# Tuning a minibinder against an NAD(P)H-dependent oxidoreductase

The surface this binder covers is a patch of helix and loop on an NAD(P)H-dependent oxidoreductase from Fructilactobacillus, where exposed hydrophobic side chains sit among arginines and a lysine. The binder is a helical protein of 82 residues. Every structure and binding outcome here is computed; none is measured.

Target sequence: MTTIDIILGSSRTNAEGRKLFRYLENHAPIWVNSNEVTLRFMDIADYQLPLFDEDEAPMDNPHRQLTENEQRWLTALQQADGYVILTPEYNHSFPAALKNGLDYVAYEMQGKPVRILTYAPSARGGQFAFLALLPTLNQLGCSVLPKPTIIGRITQNFTVAGEMPTDAPAAARYPERLKQMVREIAFYGQLFAENPFEG

Starting binder: SVFDELEKVSDFFWDNFGSVGEKETQNEIKQKILDVLSQSPELAAQAKELAATEFKGPEDFEKLLELLFNYIEAADELEQAQ

The predicted pose of the binder on its target:
Amino acid sequence: MTTIDIILGSSRTNAEGRKLFRYLENHAPIWVNSNEVTLRFMDIADYQLPLFDEDEAPMDNPHRQLTENEQRWLTALQQADGYVILTPEYNHSFPAALKNGLDYVAYEMQGKPVRILTYAPSARGGQFAFLALLPTLNQLGCSVLPKPTIIGRITQNFTVAGEMPTDAPAAARYPERLKQMVREIAFYGQLFAENPFEG
Amino acid sequence: SVFDELEKVSDFFWDNFGSVGEKETQNEIKQKILDVLSQSPELAAQAKELAATEFKGPEDFEKLLELLFNYIEAADELEQAQ
Repeated sequence: MTTIDIILGSSRTNAEGRKLFRYLENHAPIWVNSNEVTLRFMDIADYQLPLFDEDEAPMDNPHRQLTENEQRWLTALQQADGYVILTPEYNHSFPAALKNGLDYVAYEMQGKPVRILTYAPSARGGQFAFLALLPTLNQLGCSVLPKPTIIGRITQNFTVAGEMPTDAPAAARYPERLKQMVREIAFYGQLFAENPFEG
Repeated sequence: SVFDELEKVSDFFWDNFGSVGEKETQNEIKQKILDVLSQSPELAAQAKELAATEFKGPEDFEKLLELLFNYIEAADELEQAQ
């Protein structure tokens, strides 16, 4: 059983990224073989992670004391075989809440594939957040898959119920784009889990 | 559509991300964008801007990416205004 974490990387109550997150909750499970792949939907806001303030880096702190929420976050990351990170673009970068969540990570994501989805209200779709995430994910030992998935005009394409109206501007484009993204990370997640590099 | 074709150029950019710091790759992408923009009189100002822009090496790939996405946004606005 391959587990893929789909992570909403913004802690705002902002409905925009949550609309896309809900759309994936409603539709993505039918895009994969449920006998082989489990999708876990994680909203980073639900973990209520305090700003990271430990004296030692997580990789250097084997005896760290974790709150229940910090343990839930790290356990969910450890159990996954691959990740999709959904992020808006804030200030040419990604949100502080996502960076903070990643700052808790020791070895939990090491050797695992990651797909990055960027989104925005404009047709630009937030592509600079992808570039800003690459060094952080590389440091954590991730294999980031080559292309961002870019989702624009998010307020016009998705409803609060997590559906795509038939008259949405990207109704002909985004469902297949998102399906391919989910199927790709499921494939590489399974492949890497079955073929770990042991040096 | 011009929007769809520019999105294909965006795919080409990301498929060649390992070499987008090279001026040859940047000028190939520039030419692909110009070819698409030339199909639409409404985007002539964007075509003129791009034609006048030089790409010389590693520090220019973000400028190229920003222009490409400016033009994707312009093409999207044109499509929505139909």

At the start, binder W14 and F17, on helix 1 and the following loop, cover the area around target F130, L131 and L134. Helix 4 runs past target R124, Q127 and F128.

## 1. F3->E and E73->R

Against the starting design, the F3->E, E73->R candidate loses heavily on predicted affinity. Binder F3 originally rests against target R173, and binder E73 against target R124. The candidate cannot be placed on the target with confidence, so its contacts are unknown. Losing a ring or putting arginine beside arginine could each hurt. Neither change is kept.

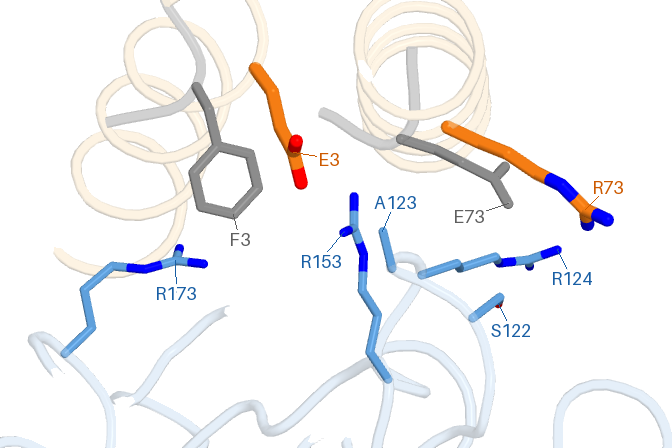
F3->E and E73->R near target R124, R153 and R173, with old side chains gray, new ones orange and target residues blue. The close-ups each come from a single predicted structure, whose polar contacts are dashed; the description keeps to bonds found in a majority of the models.

## 2. F69->Y

With F69->Y, the candidate is predicted to bind tighter than the starting design. Both rings lie against target R124, Q127 and I150 from helix 4, and binder L65 now reaches target L131. The hydroxyl shows no hydrogen bond, so a small packing adjustment may be responsible. This becomes the working design.

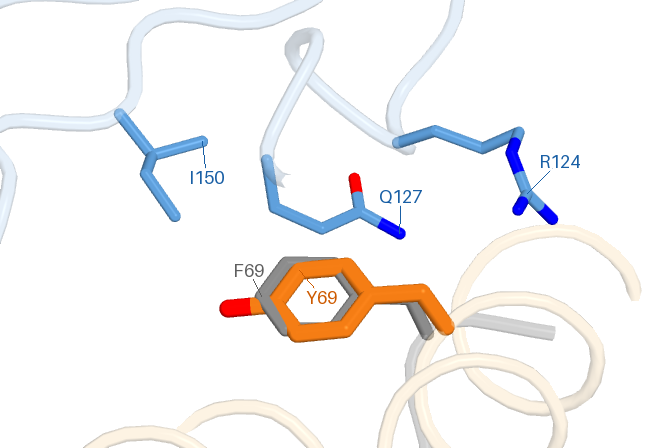
F69->Y with target R124, Q127 and I150.

## 3. E62->R and E73->Q

With E62->R and E73->Q, modelled binding is essentially unaffected. On helix 4, R62 only grazes target F128 and L131, where glutamate packed, and Q73 gives up a salt bridge to target R124. Binder L65 also loses target L131. Those contacts seem dispensable, though the changes could offset each other. Neither carries forward.

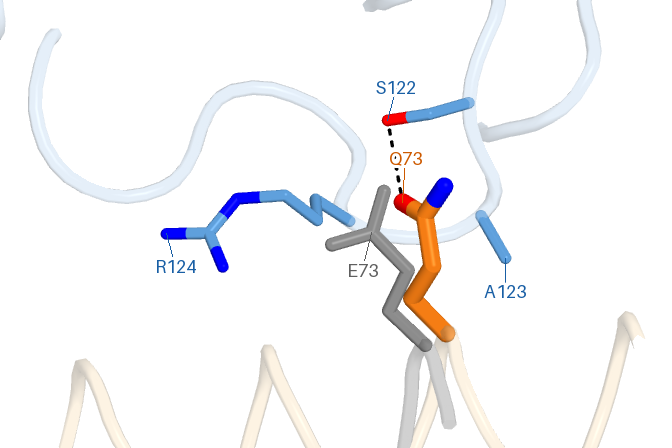
E73->Q with target S122, A123 and R124.

## 4. I33->A and Y69->L

Checked in silico, I33->A with Y69->L looks like an upgrade. Position 33, on binder helix 2, has no lasting target contact either way. L69 keeps target R124 and Q127 and trades I150 for F128. Binder S10 and W14 gain hydrogen bonds to target Q127, and binder I72 meets target A123, while binder L65 loses Q127 and L131.

A smaller side chain at 69 may let both helices settle differently, but the pair cannot be separated here. Both changes enter the working design.

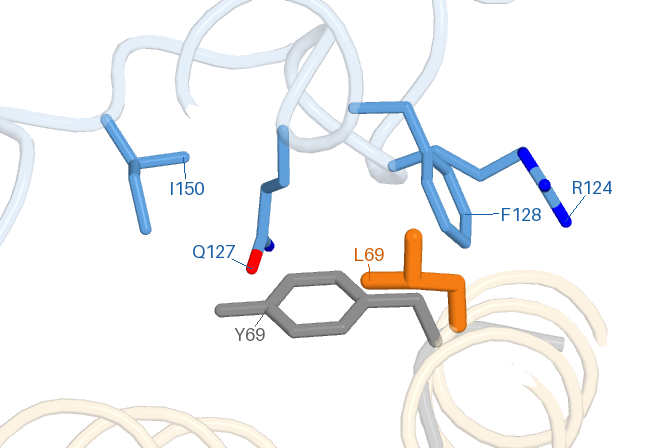
Y69->L with target R124, Q127, F128 and I150.

## 5. D76->R and Q80->T

It would seem that D76->R with Q80->T leaves predicted affinity much lower. Near the end of helix 4, D76 forms a salt bridge with target R153. Arginine puts a like charge there instead, although it hydrogen-bonds to target Q156. T80 loses glutamine's faint contact with target R153 and Q156. Repulsion is a plausible cause, but is not tested alone. Both changes are dropped.

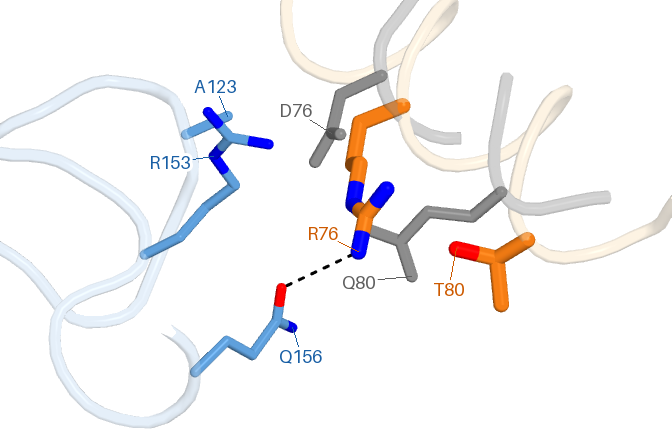
D76->R and Q80->T with target A123, R153 and Q156.

## 6. L69->E

Against the working design, L69->E loses on computed affinity. Glutamate keeps leucine's packing partners, adding a salt bridge to target R124 and a hydrogen bond to the backbone of target Q127. It also approaches target E89. That repulsion, plus the cost of stripping water from a carboxylate, probably outweighs the new bonds. Leucine stays.

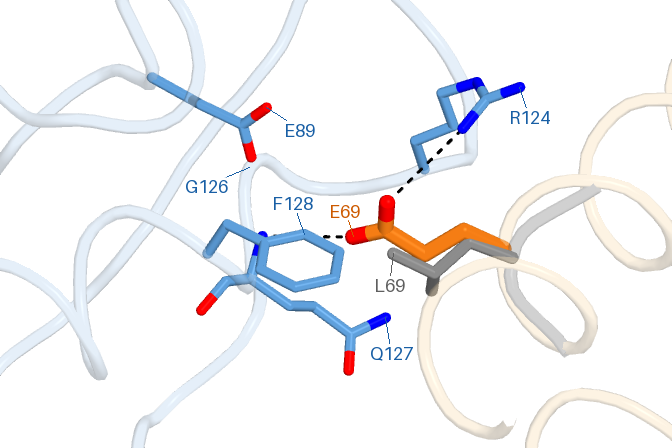
L69->E with target E89, R124, Q127 and F128.

## 7. S10->N

S10->N versus the working design: the candidate is expected to bind tighter. Both side chains hydrogen-bond from helix 1 to target Q127, so the contacts alone do not explain the gain. The longer amide may reach its partner with better geometry. N10 joins the working design.

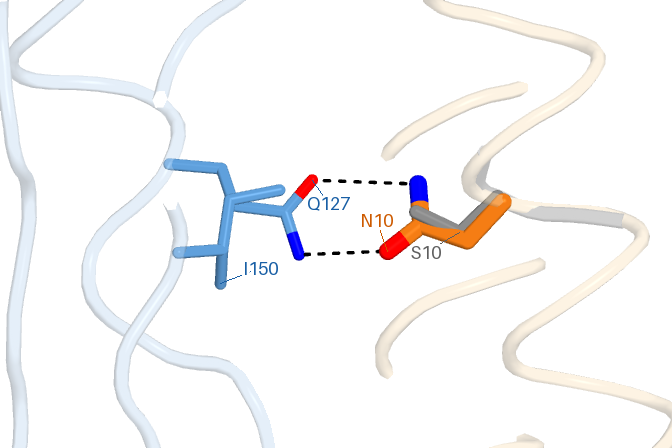
S10->N with target Q127 and I150.

## 8. F3->Y

For F3->Y, predicted binding stays about level. In the working design, F3 at the start of helix 1 now lies against target A123 and R153, and tyrosine does the same. The hydroxyl appears to add nothing, so F3 remains.

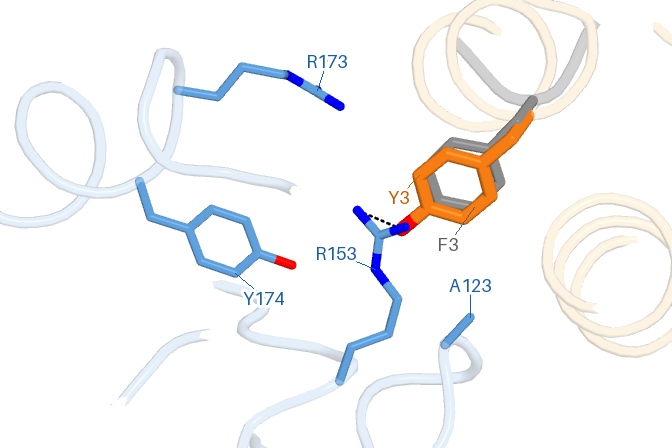
F3->Y with target A123, R153, R173 and Y174.

## 9. E62->P

In the model, E62->P looks like a wash. Glutamate hydrogen-bonds to target H92 and packs against F128 and L131, whereas proline just brushes F128. Binder E66 takes over the bond to H92, and binder D76 adds packing against target R153, which may compensate. The working design keeps E62.

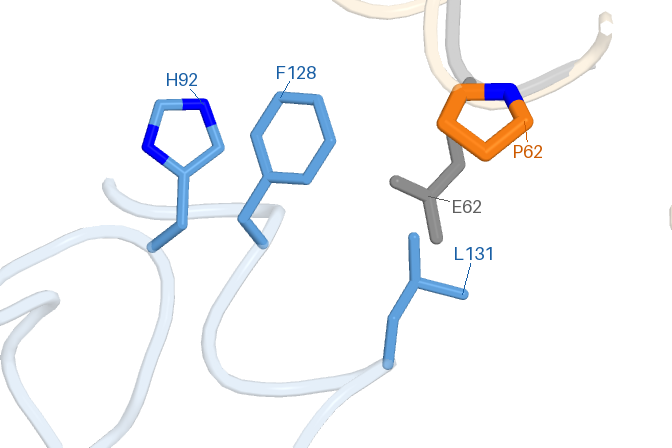
E62->P with target H92, F128 and L131.

## 10. L69->F

L69->F appears to leave computed affinity far lower. The ring touches the same target residues as leucine, R124, Q127 and F128, but binder F61 and E62 both lose target L131. The extra bulk may lever that end of helix 4 away. Restoring the starting residue by itself supports leucine's value in this background, and L69 stays.

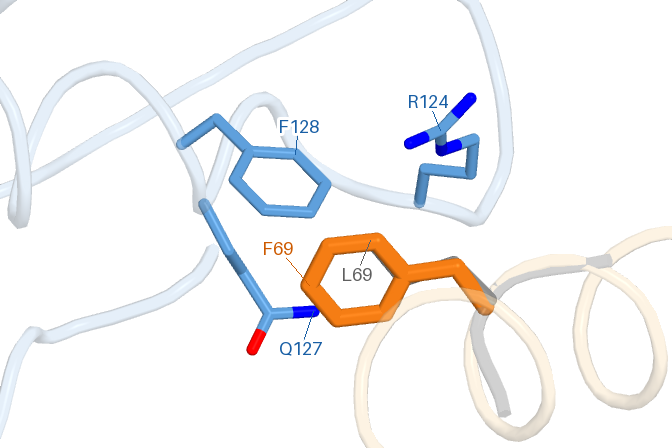
L69->F with target R124, Q127 and F128.

## 11. E73->Q

The E73->Q candidate roughly ties the working design on predicted affinity. The salt bridge to target R124 gives way to glancing contacts with S122, A123 and R124, while binder W14 picks up target I150. Made alone, this change suggests that the charge at 73 matters little, perhaps because binder E66 also pairs with R124. It is not adopted.

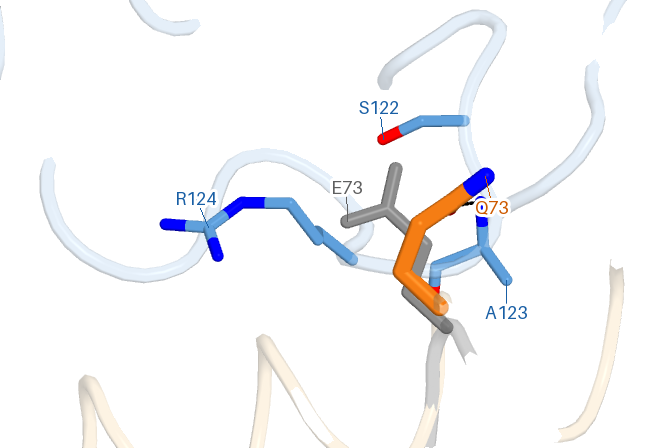
E73->Q with target S122, A123 and R124.

## 12. L69->Y and I72->F

With L69->Y and I72->F, the candidate is predicted to bind much more weakly than the working design. Y69 adds hydrogen bonds to target E89 and the G126 backbone, and F72 extends from target A123 to R124. New salt bridges form elsewhere, but binder E66 loses target R124 and F128, and binder E62 loses target L131. Rings on neighboring turns may crowd helix 4, though neither can be blamed alone. Both are discarded.

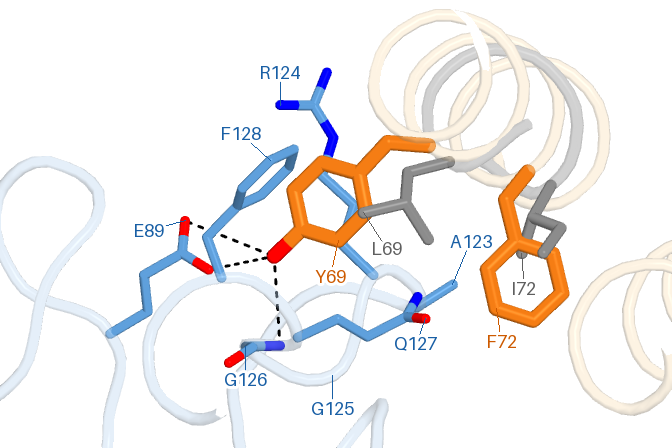
L69->Y and I72->F with target E89, A123, R124, G126, Q127 and F128.

## 13. D15->S

As for D15->S, expected binding is about unchanged. On helix 1, a salt bridge to target K147 becomes a hydrogen bond to the same lysine. A neutral polar partner seems sufficient here. D15 is retained.

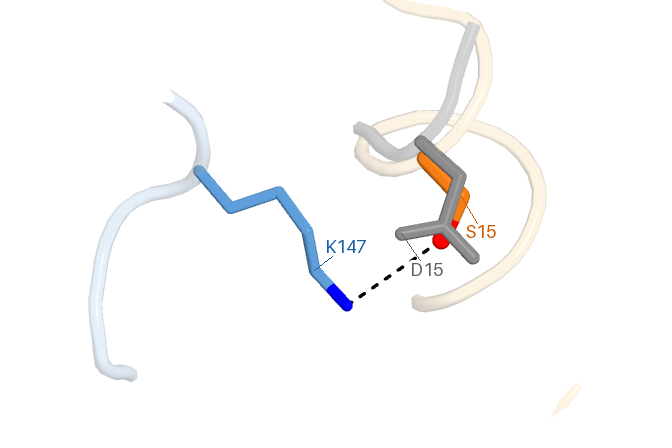
D15->S with target K147.

## 14. D4->E and E73->P

Checked computationally, D4->E with E73->P looks like a downgrade. On helix 1, E4 loses aspartate's marginal contact with target R173. P73 still touches target R124 without the salt bridge, and the backbone of binder L69 gains a hydrogen bond to that arginine. Since glutamine at 73 is tolerated, proline disturbing helix 4 is a likelier explanation than lost charge, though D4->E may contribute. Neither is kept.

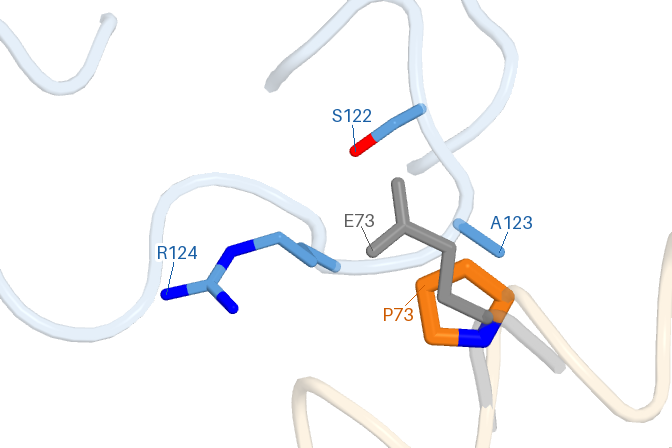
E73->P with target S122, A123 and R124.

## 15. L69->Q

It would seem that L69->Q lowers modelled affinity. Glutamine lies against target R124, Q127 and F128 just as leucine does. Binder E62 loses target L131, while other contacts appear, including a salt bridge from binder D4 to target R173. Because a neutral amide also does worse, the site probably prefers a nonpolar side chain. Leucine stays.

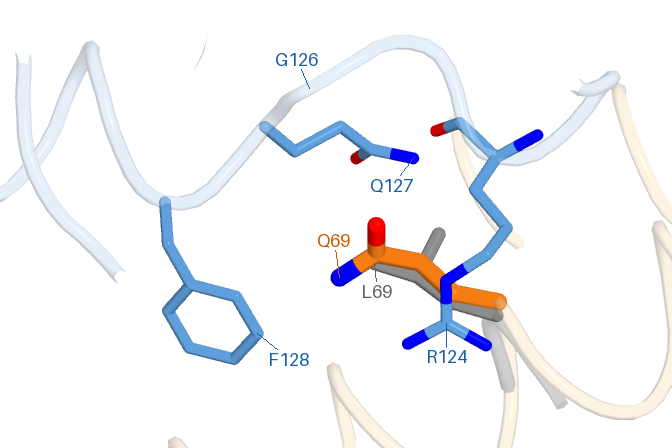
L69->Q with target R124, Q127 and F128.

## 16. F17->M and L65->I

Against the working design, F17->M with L65->I loses badly on predicted affinity. From the loop after helix 1, F17 covers target L131 and L134, whereas methionine touches F130 instead. I65 keeps leucine's contact with target F128, but binder E62 loses target L131. Uncovering the target's leucines may be costly, as may a beta-branched residue in helix 4. Both changes are dropped.

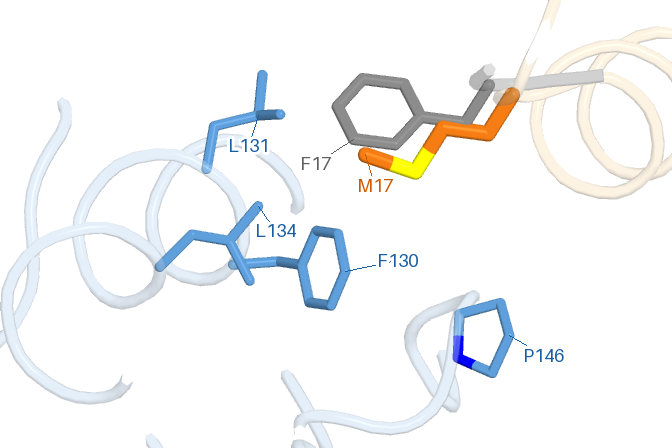
F17->M with target F130, L131 and L134.

## 17. W14->F

W14->F versus the working design: the candidate is computed to bind more weakly. Tryptophan spans target F130, L131, K147 and P148 and hydrogen-bonds to Q127. Phenylalanine loses that bond and trades L131 for I150, and binder F61 also loses target L131. The indole's size and its NH probably both help. W14 stays.

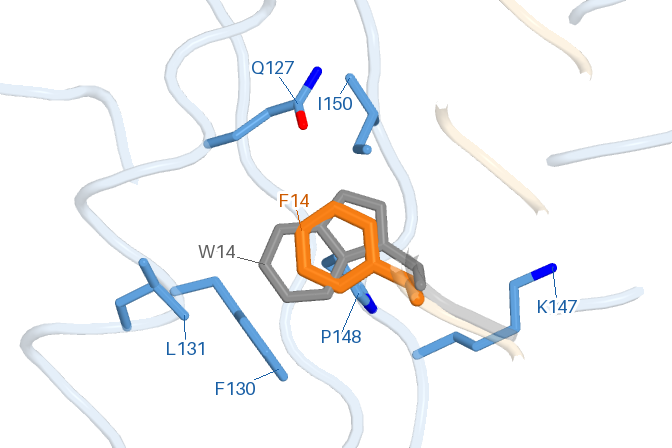
W14->F with target Q127, F130, L131, K147, P148 and I150.

## What this target wants from a binder

The best design overall is candidate 7, carrying S10->N, I33->A and F69->L. It is predicted to bind far better than the start, with a confidently modelled interface.

Final binder: SVFDELEKVNDFFWDNFGSVGEKETQNEIKQKALDVLSQSPELAAQAKELAATEFKGPEDFEKLLELLLNYIEAADELEQAQ

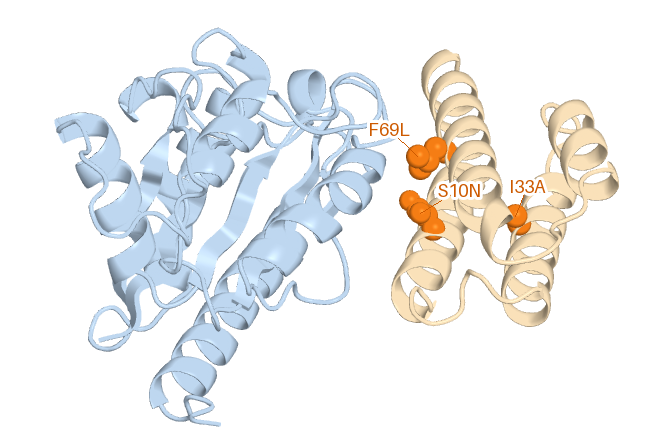
The final complex, with the target pale blue, the binder pale orange and side chains that differ from the start as orange spheres.

The predictions favor a hydrophobic center over target F128, F130, L131 and L134, supplied by binder W14, F17, F61, L65 and L69. The clearest preferences are tryptophan at 14, compact nonpolar leucine at 69, and asparagine over serine at 10, facing target Q127. Keeping F17, L65 and an acidic D76 opposite target R153 also looks sensible, though that evidence comes only from paired changes.

Other binder positions are more forgiving: 3 accepts tyrosine, 15 serine, 62 proline and 73 glutamine. In this background, the predictions argue against aromatic or polar residues at 69 and, less certainly, against proline at 73 or arginine at 73 or 76, facing the target's own arginines. They favor a close fit over the hydrophobic patch more consistently than extra salt bridges, which appear in several candidates predicted to bind worse.